Shaping a minibinder against a proteic killer suppression protein

A tryptophan sits among leucines and a valine on a helix of the proteic killer suppression protein from Cytophagales. That helix and the nearby loops and strands form the site for a 69-residue minibinder. All the structures and outcomes here are model predictions, not experimental results.

The target sequence: MIVSIRHSELKSLFEKGTARGLSRELKDSLLLWLSVIHAAKEPRDLSIAQVSVLEESSDSYRLTVHGVGTFSFRFVKGEIQELNYRQDQK

The starting binder: SLGRLYRFRLIADFFRRGDDSGIPESQEKVVVAIPSLAMARGLARALRDRFQKQNPGYRVRARAELLPQ

Structure prediction before any mutation:
């Protein structure tokens, strides 16, 4: 369950469904993956086809989604904290 | 606003092109937390479109089911 978000546009998208400065295609993709991340109960719930999850250090994870970008977060006792996002370079 | 959220399973069925059996060769499943079935169906279509682009040898179909609370 997502409890905090560091990325301002991602936070607006998650809380209000709005995002200025993002293409419609990217916005729809981010909504999909935010919804997947929010439903996760443990890190292995994010080990699905077409994405990769990597533990970088104690409780810190990186989720890479091709064509969308990379999410970074802490995953502690069912909570996803300090969620950040970096768009892929094209 | 963040009203009530419900858990849905999004299911993508992969059918090999030319296979008329009606039985998918494989499935991909994800769980999402969202406010409505209409949104779940929209996310299922987005998942289908992504998988279809990545898997041209397959016909991809997707659906959503509400999970028990």

Each mutant is made from the best design so far, the incumbent, and compared with it. Swaps always refer to the binder.

Is the Q54→N mutant predicted to bind more strongly? No, it appears comparable. On the binder's helix, glutamine hydrogen-bonds to target Q50, which the shorter asparagine only grazes. Binder L47 meanwhile meets target L32, and the starting design stays.

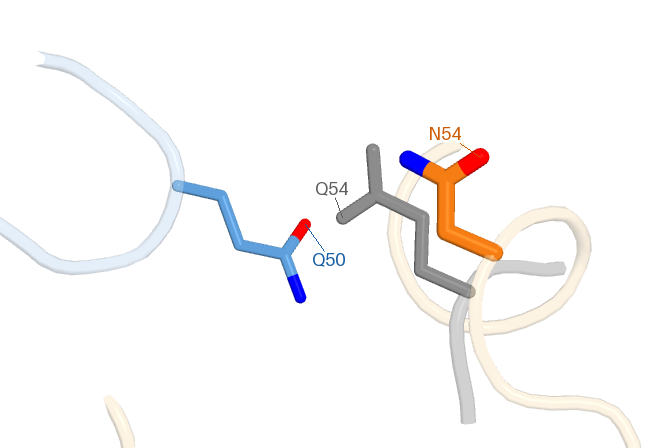
Q54→N beside target Q50, with the old side chain gray, the new one orange and target residues blue. Here and below, any dashes link polar atoms that lie close in one sampled model; the text counts only contacts that most of the models share.

Does E28→M/A33→F improve predicted affinity? No, it drops sharply. In the incumbent, E28 rests against target A49, while A33 touches target A39 and forms a backbone hydrogen bond with target S35. The mutant cannot be placed reliably, and neither strand swap can be blamed alone.

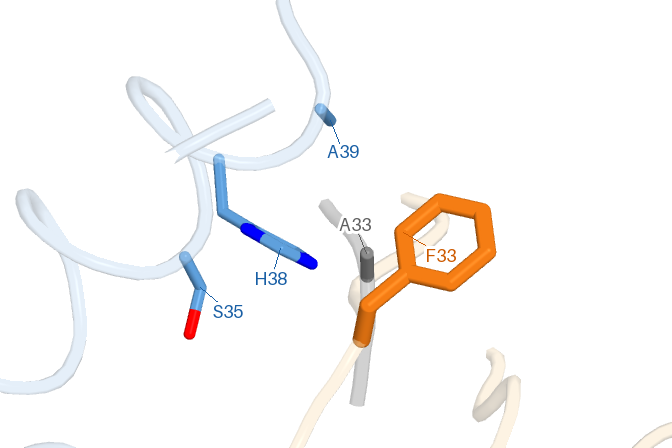
A33→F with target S35, H38 and A39.

Does A46→T leave modelled binding better or worse? Far better, and it becomes the incumbent. Alanine has no consistent partner from this helix position, whereas threonine reaches target D28 and L32, probably filling a gap between the helices. Binder L47 also settles against L32, though that contact came with Q54→N too, without a gain.

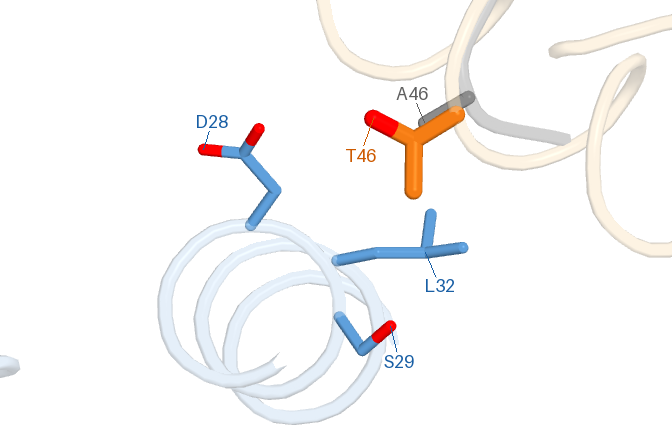
A46→T with target D28, S29 and L32.

Does F51→W reduce predicted affinity? No, it leaves it about as is. The helix's phenylalanine lies against target Q50, while tryptophan only skims A49 and Q50. The larger ring seems to add nothing and is not kept.

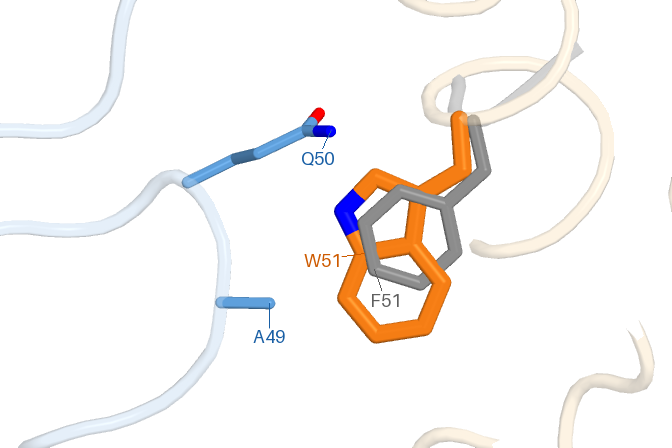
F51→W with target A49 and Q50.

Does A33→Q make a better binder in the model? No, it's no different, so alanine stays. Both residues touch target H38 and A39 and hydrogen-bond to target S35. That bond joins backbone to backbone, which may explain why the side chain can change.

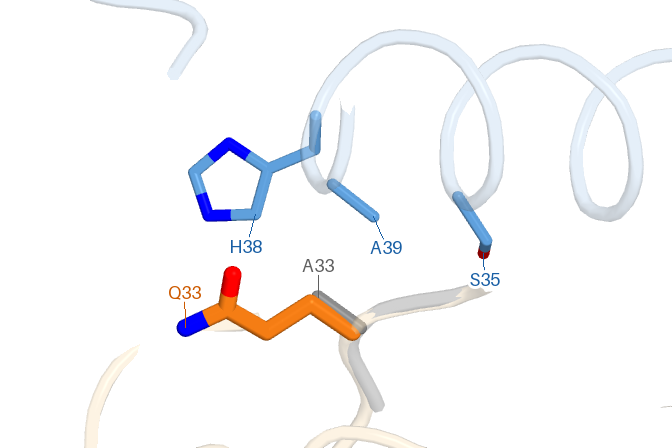
A33→Q with target S35, H38 and A39.

Is E28→V predicted to strengthen binding? No, it appears to weaken it. Glutamate sits against target A49, but valine meets target V51. Binder F51 also moves from target Q50 to V51, and binder R50 gains a hydrogen bond to target S29. The short, branched side chain may seat the binder less well against the target loop.

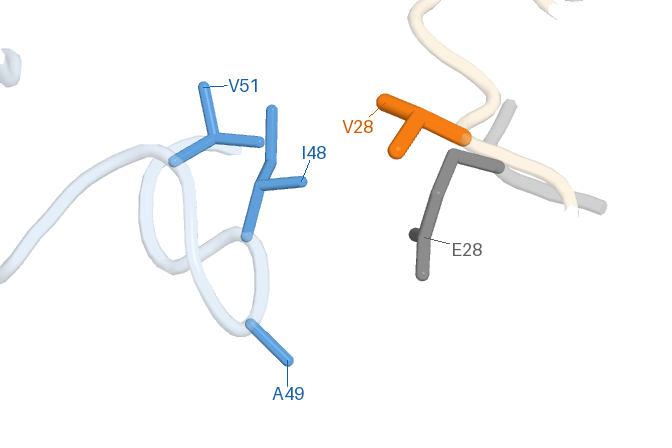
E28→V with target I48, A49 and V51.

Does Q54→T improve computed affinity? No, it holds steady, and the incumbent stands. Glutamine by now only brushes target Q50 and H66, while threonine hydrogen-bonds to Q50. As with asparagine, having or lacking that bond seems to matter little.

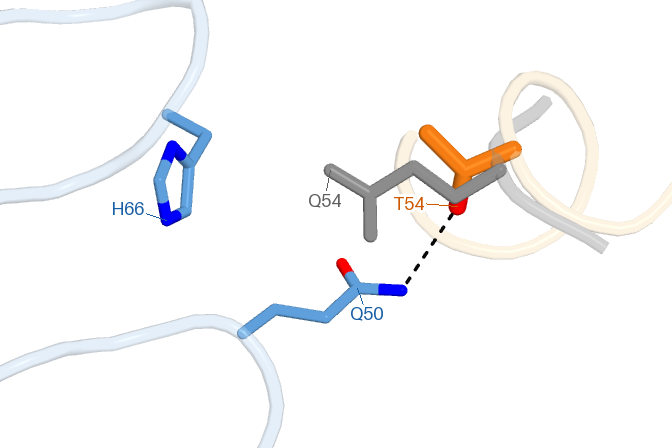
Q54→T with target Q50 and H66.

Is predicted binding better or worse with L43→R? Better, and the swap carries forward. Arginine lies against target L31 and L32 as leucine does, presumably using its hydrocarbon stem. Further along the helix, binder R50 gains a hydrogen bond to target Q50. That may help, since the contacts at position 43 don't explain the gain.

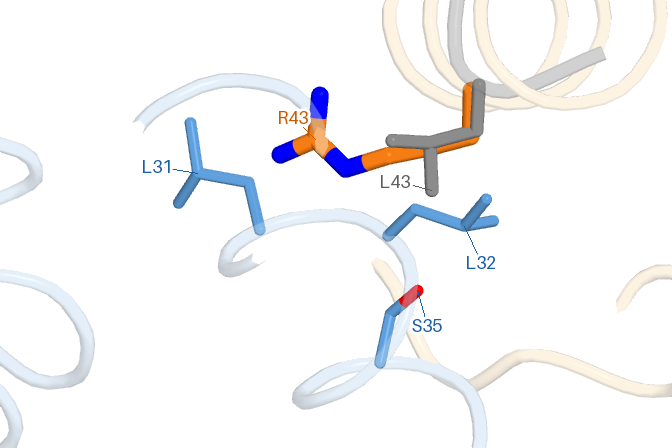
L43→R with target L31, L32 and S35.

Does L5→Q/L10→N reduce expected affinity? Yes, severely. Binder L5, in a loop, leans on target H38, and L10, in the first strand, hardly reaches target L32. With both made polar, no dependable complex emerges. Lost hydrophobic contact or a disturbed binder fold could be responsible.

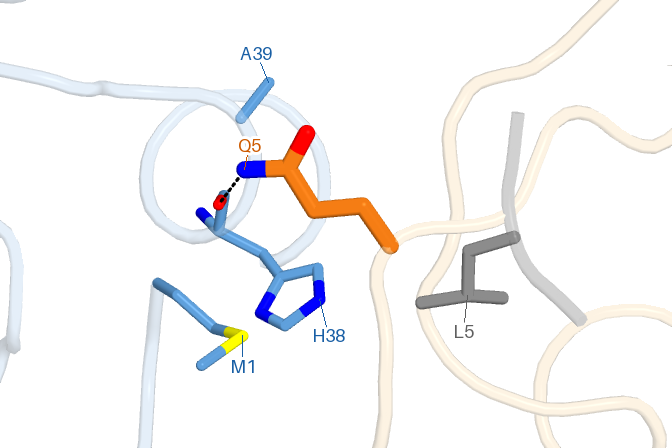
L5→Q with target M1, H38 and A39.

Does V30→P/Q54→L make a better predicted binder? Yes, and both swaps are kept. In the loop, proline retains valine's contact with target I48 but loses V36. Leucine replaces a hydrogen bond to target Q50 with packing.

Nearby, binder E28 now bonds to the backbone of target A49. Binder R50 meets target W33 and shifts its Q50 bond to that residue's backbone, while binder F51 leaves Q50. The binder may sit more snugly on the target loop, but the credit belongs to the pair.

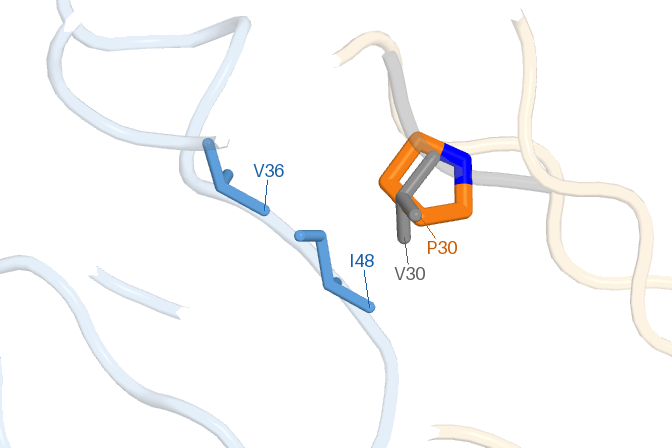
V30→P with target V36 and I48.

Is the L2→A mutant predicted to bind more strongly? No, it looks comparable, and leucine stays. This loop leucine touches target F14 and E15, whereas alanine finds no lasting partner, so those contacts seem dispensable.

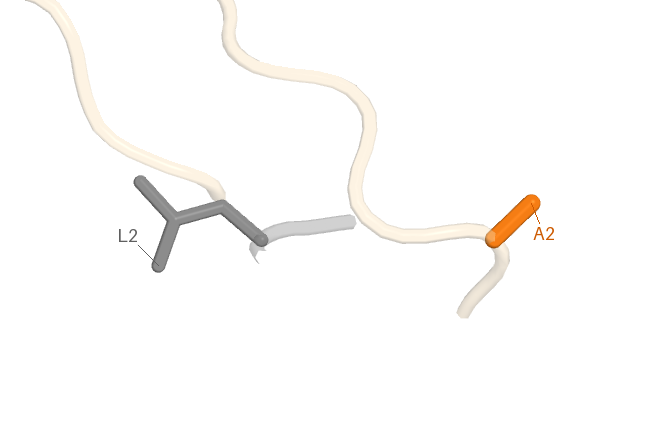
L2→A, with the old binder laid onto the new pose and no target residue near enough to draw.

Does V31→F/F51→R improve modelled affinity? No, it falls steeply. In the incumbent, strand residue V31 lightly touches target S35, V36 and A39, and F51 rests on target A49. The mutant has no trustworthy placement, so added bulk and added charge both remain suspects.

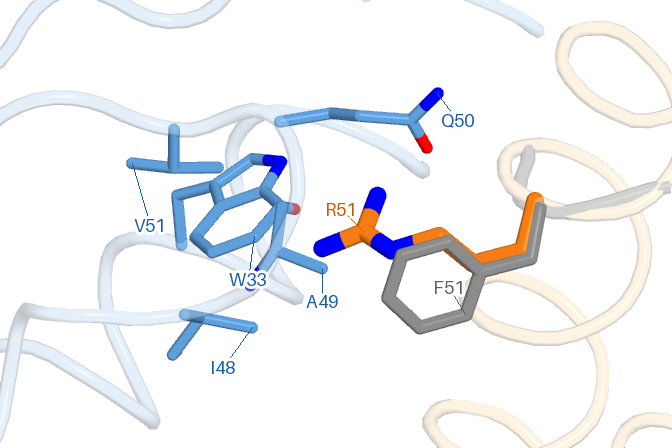
F51→R laid onto the earlier design's pose, with target W33, I48, A49, Q50 and V51.

Does R43→L/R50→F leave predicted binding better or worse? Better, making this the incumbent. Position 43 returns to leucine, still against target L31 and L32. At binder position 50, arginine touches target W33 and bonds to the backbones of target Q50 and H66. Phenylalanine gives up those bonds and nestles against target W33, Q50, V51 and V65.

Binder E28, P30 and V31 also gain packing against target I48, V36 and A39, respectively. An aromatic ring plausibly suits the largely hydrophobic patch around W33, although R50→F is not tested alone.

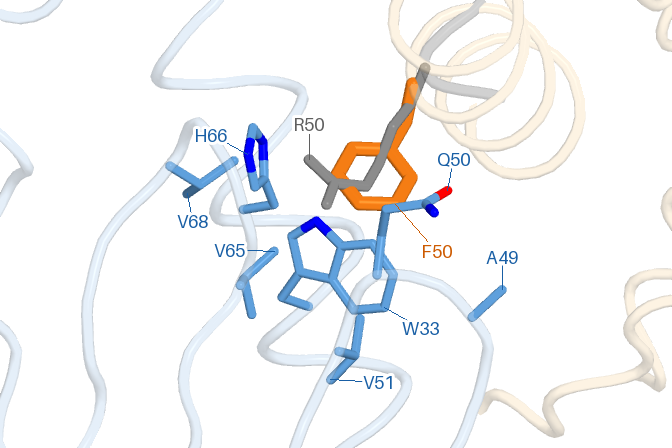
R50→F with target W33, A49, Q50, V51, V65, H66 and V68.

Does L43→V reduce computed affinity? No, it stays about level, and leucine remains. Valine keeps target L32 but loses L31, and binder P30 slips off target V36. Neither lost contact appears essential.

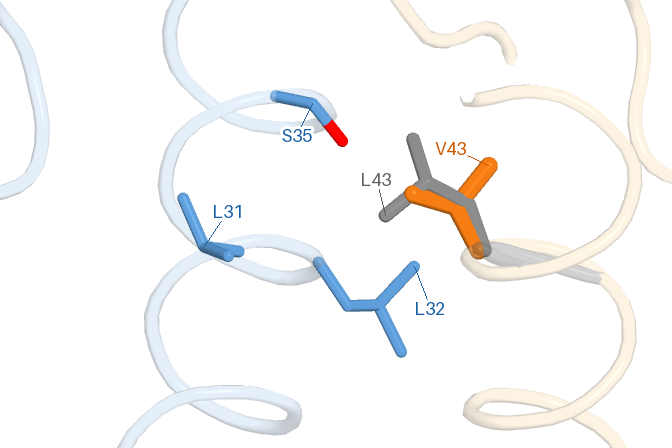
L43→V with target L31, L32 and S35.

Is L10→W/L47→D expected to make a better binder? No, a far worse one. Binder L10 only grazes target L32, but L47 presses on target L32 and W33. The mutant finds no convincing fit. Burying aspartate's charge there would probably be costly, though the bulky new tryptophan could also contribute.

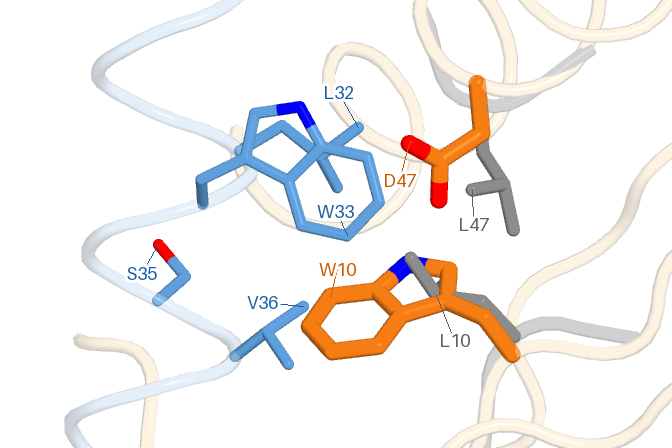
L10→W/L47→D laid onto the earlier design's pose, with target L32, W33, S35 and V36.

Is R7→W/N55→T predicted to bind more strongly? No, much more weakly. Binder R7, on the first strand, hydrogen-bonds to the backbone of target A39 despite the like charge of target K41 nearby. The binder's loop residue N55 just skims target Q50. Losing arginine's bond may matter, but the mutant's position is too uncertain to tell.

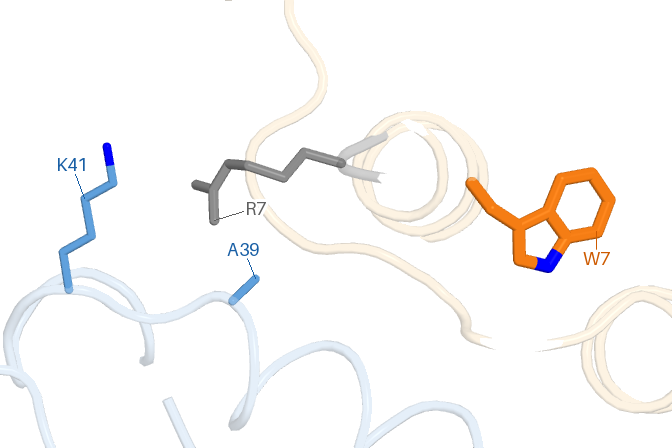
R7→W laid onto the earlier design's pose, with target A39 and K41.

The best design overall carries V30→P/A46→T/R50→F/Q54→L and is predicted to bind far better than the start.

Its sequence: SLGRLYRFRLIADFFRRGDDSGIPESQEKPVVAIPSLAMARGLARTLRDFFQKLNPGYRVRARAELLPQ

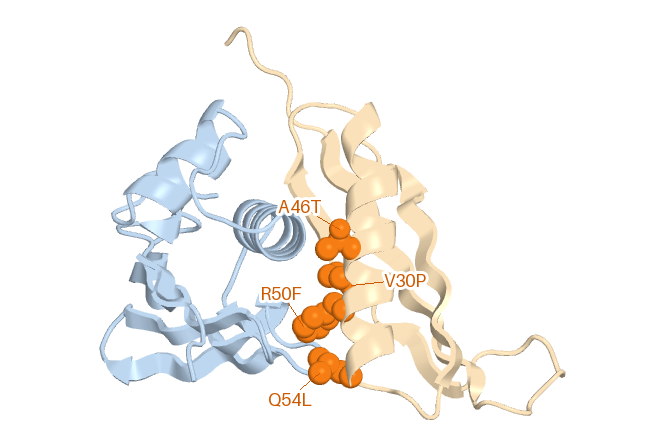
The whole final complex, with the target pale blue, the binder pale orange and side chains that differ from the start as orange spheres.

The predictions favor a binder helix that covers the target's hydrophobic surface around L32 and W33. The clearest single gain is threonine at binder position 46, against target D28 and L32. The favored helix also has leucine at 47, phenylalanine at 50 and leucine at 54, though the evidence for each comes from paired swaps. Position 43 accepts leucine or valine, and arginine does better than leucine while binder R50 is present.

Beside the helix, the predictions favor glutamate over valine at binder position 28, next to target A49, and proline at 30, alongside L54, against target I48. Binder position 33 holds target S35 through its backbone and takes alanine or glutamine.

The things to avoid, all inferred from paired swaps, are charge at binder positions 47 and 51, polar replacements for the leucines at 5 and 10, and large aromatic rings at 7, 10, 31 and 33.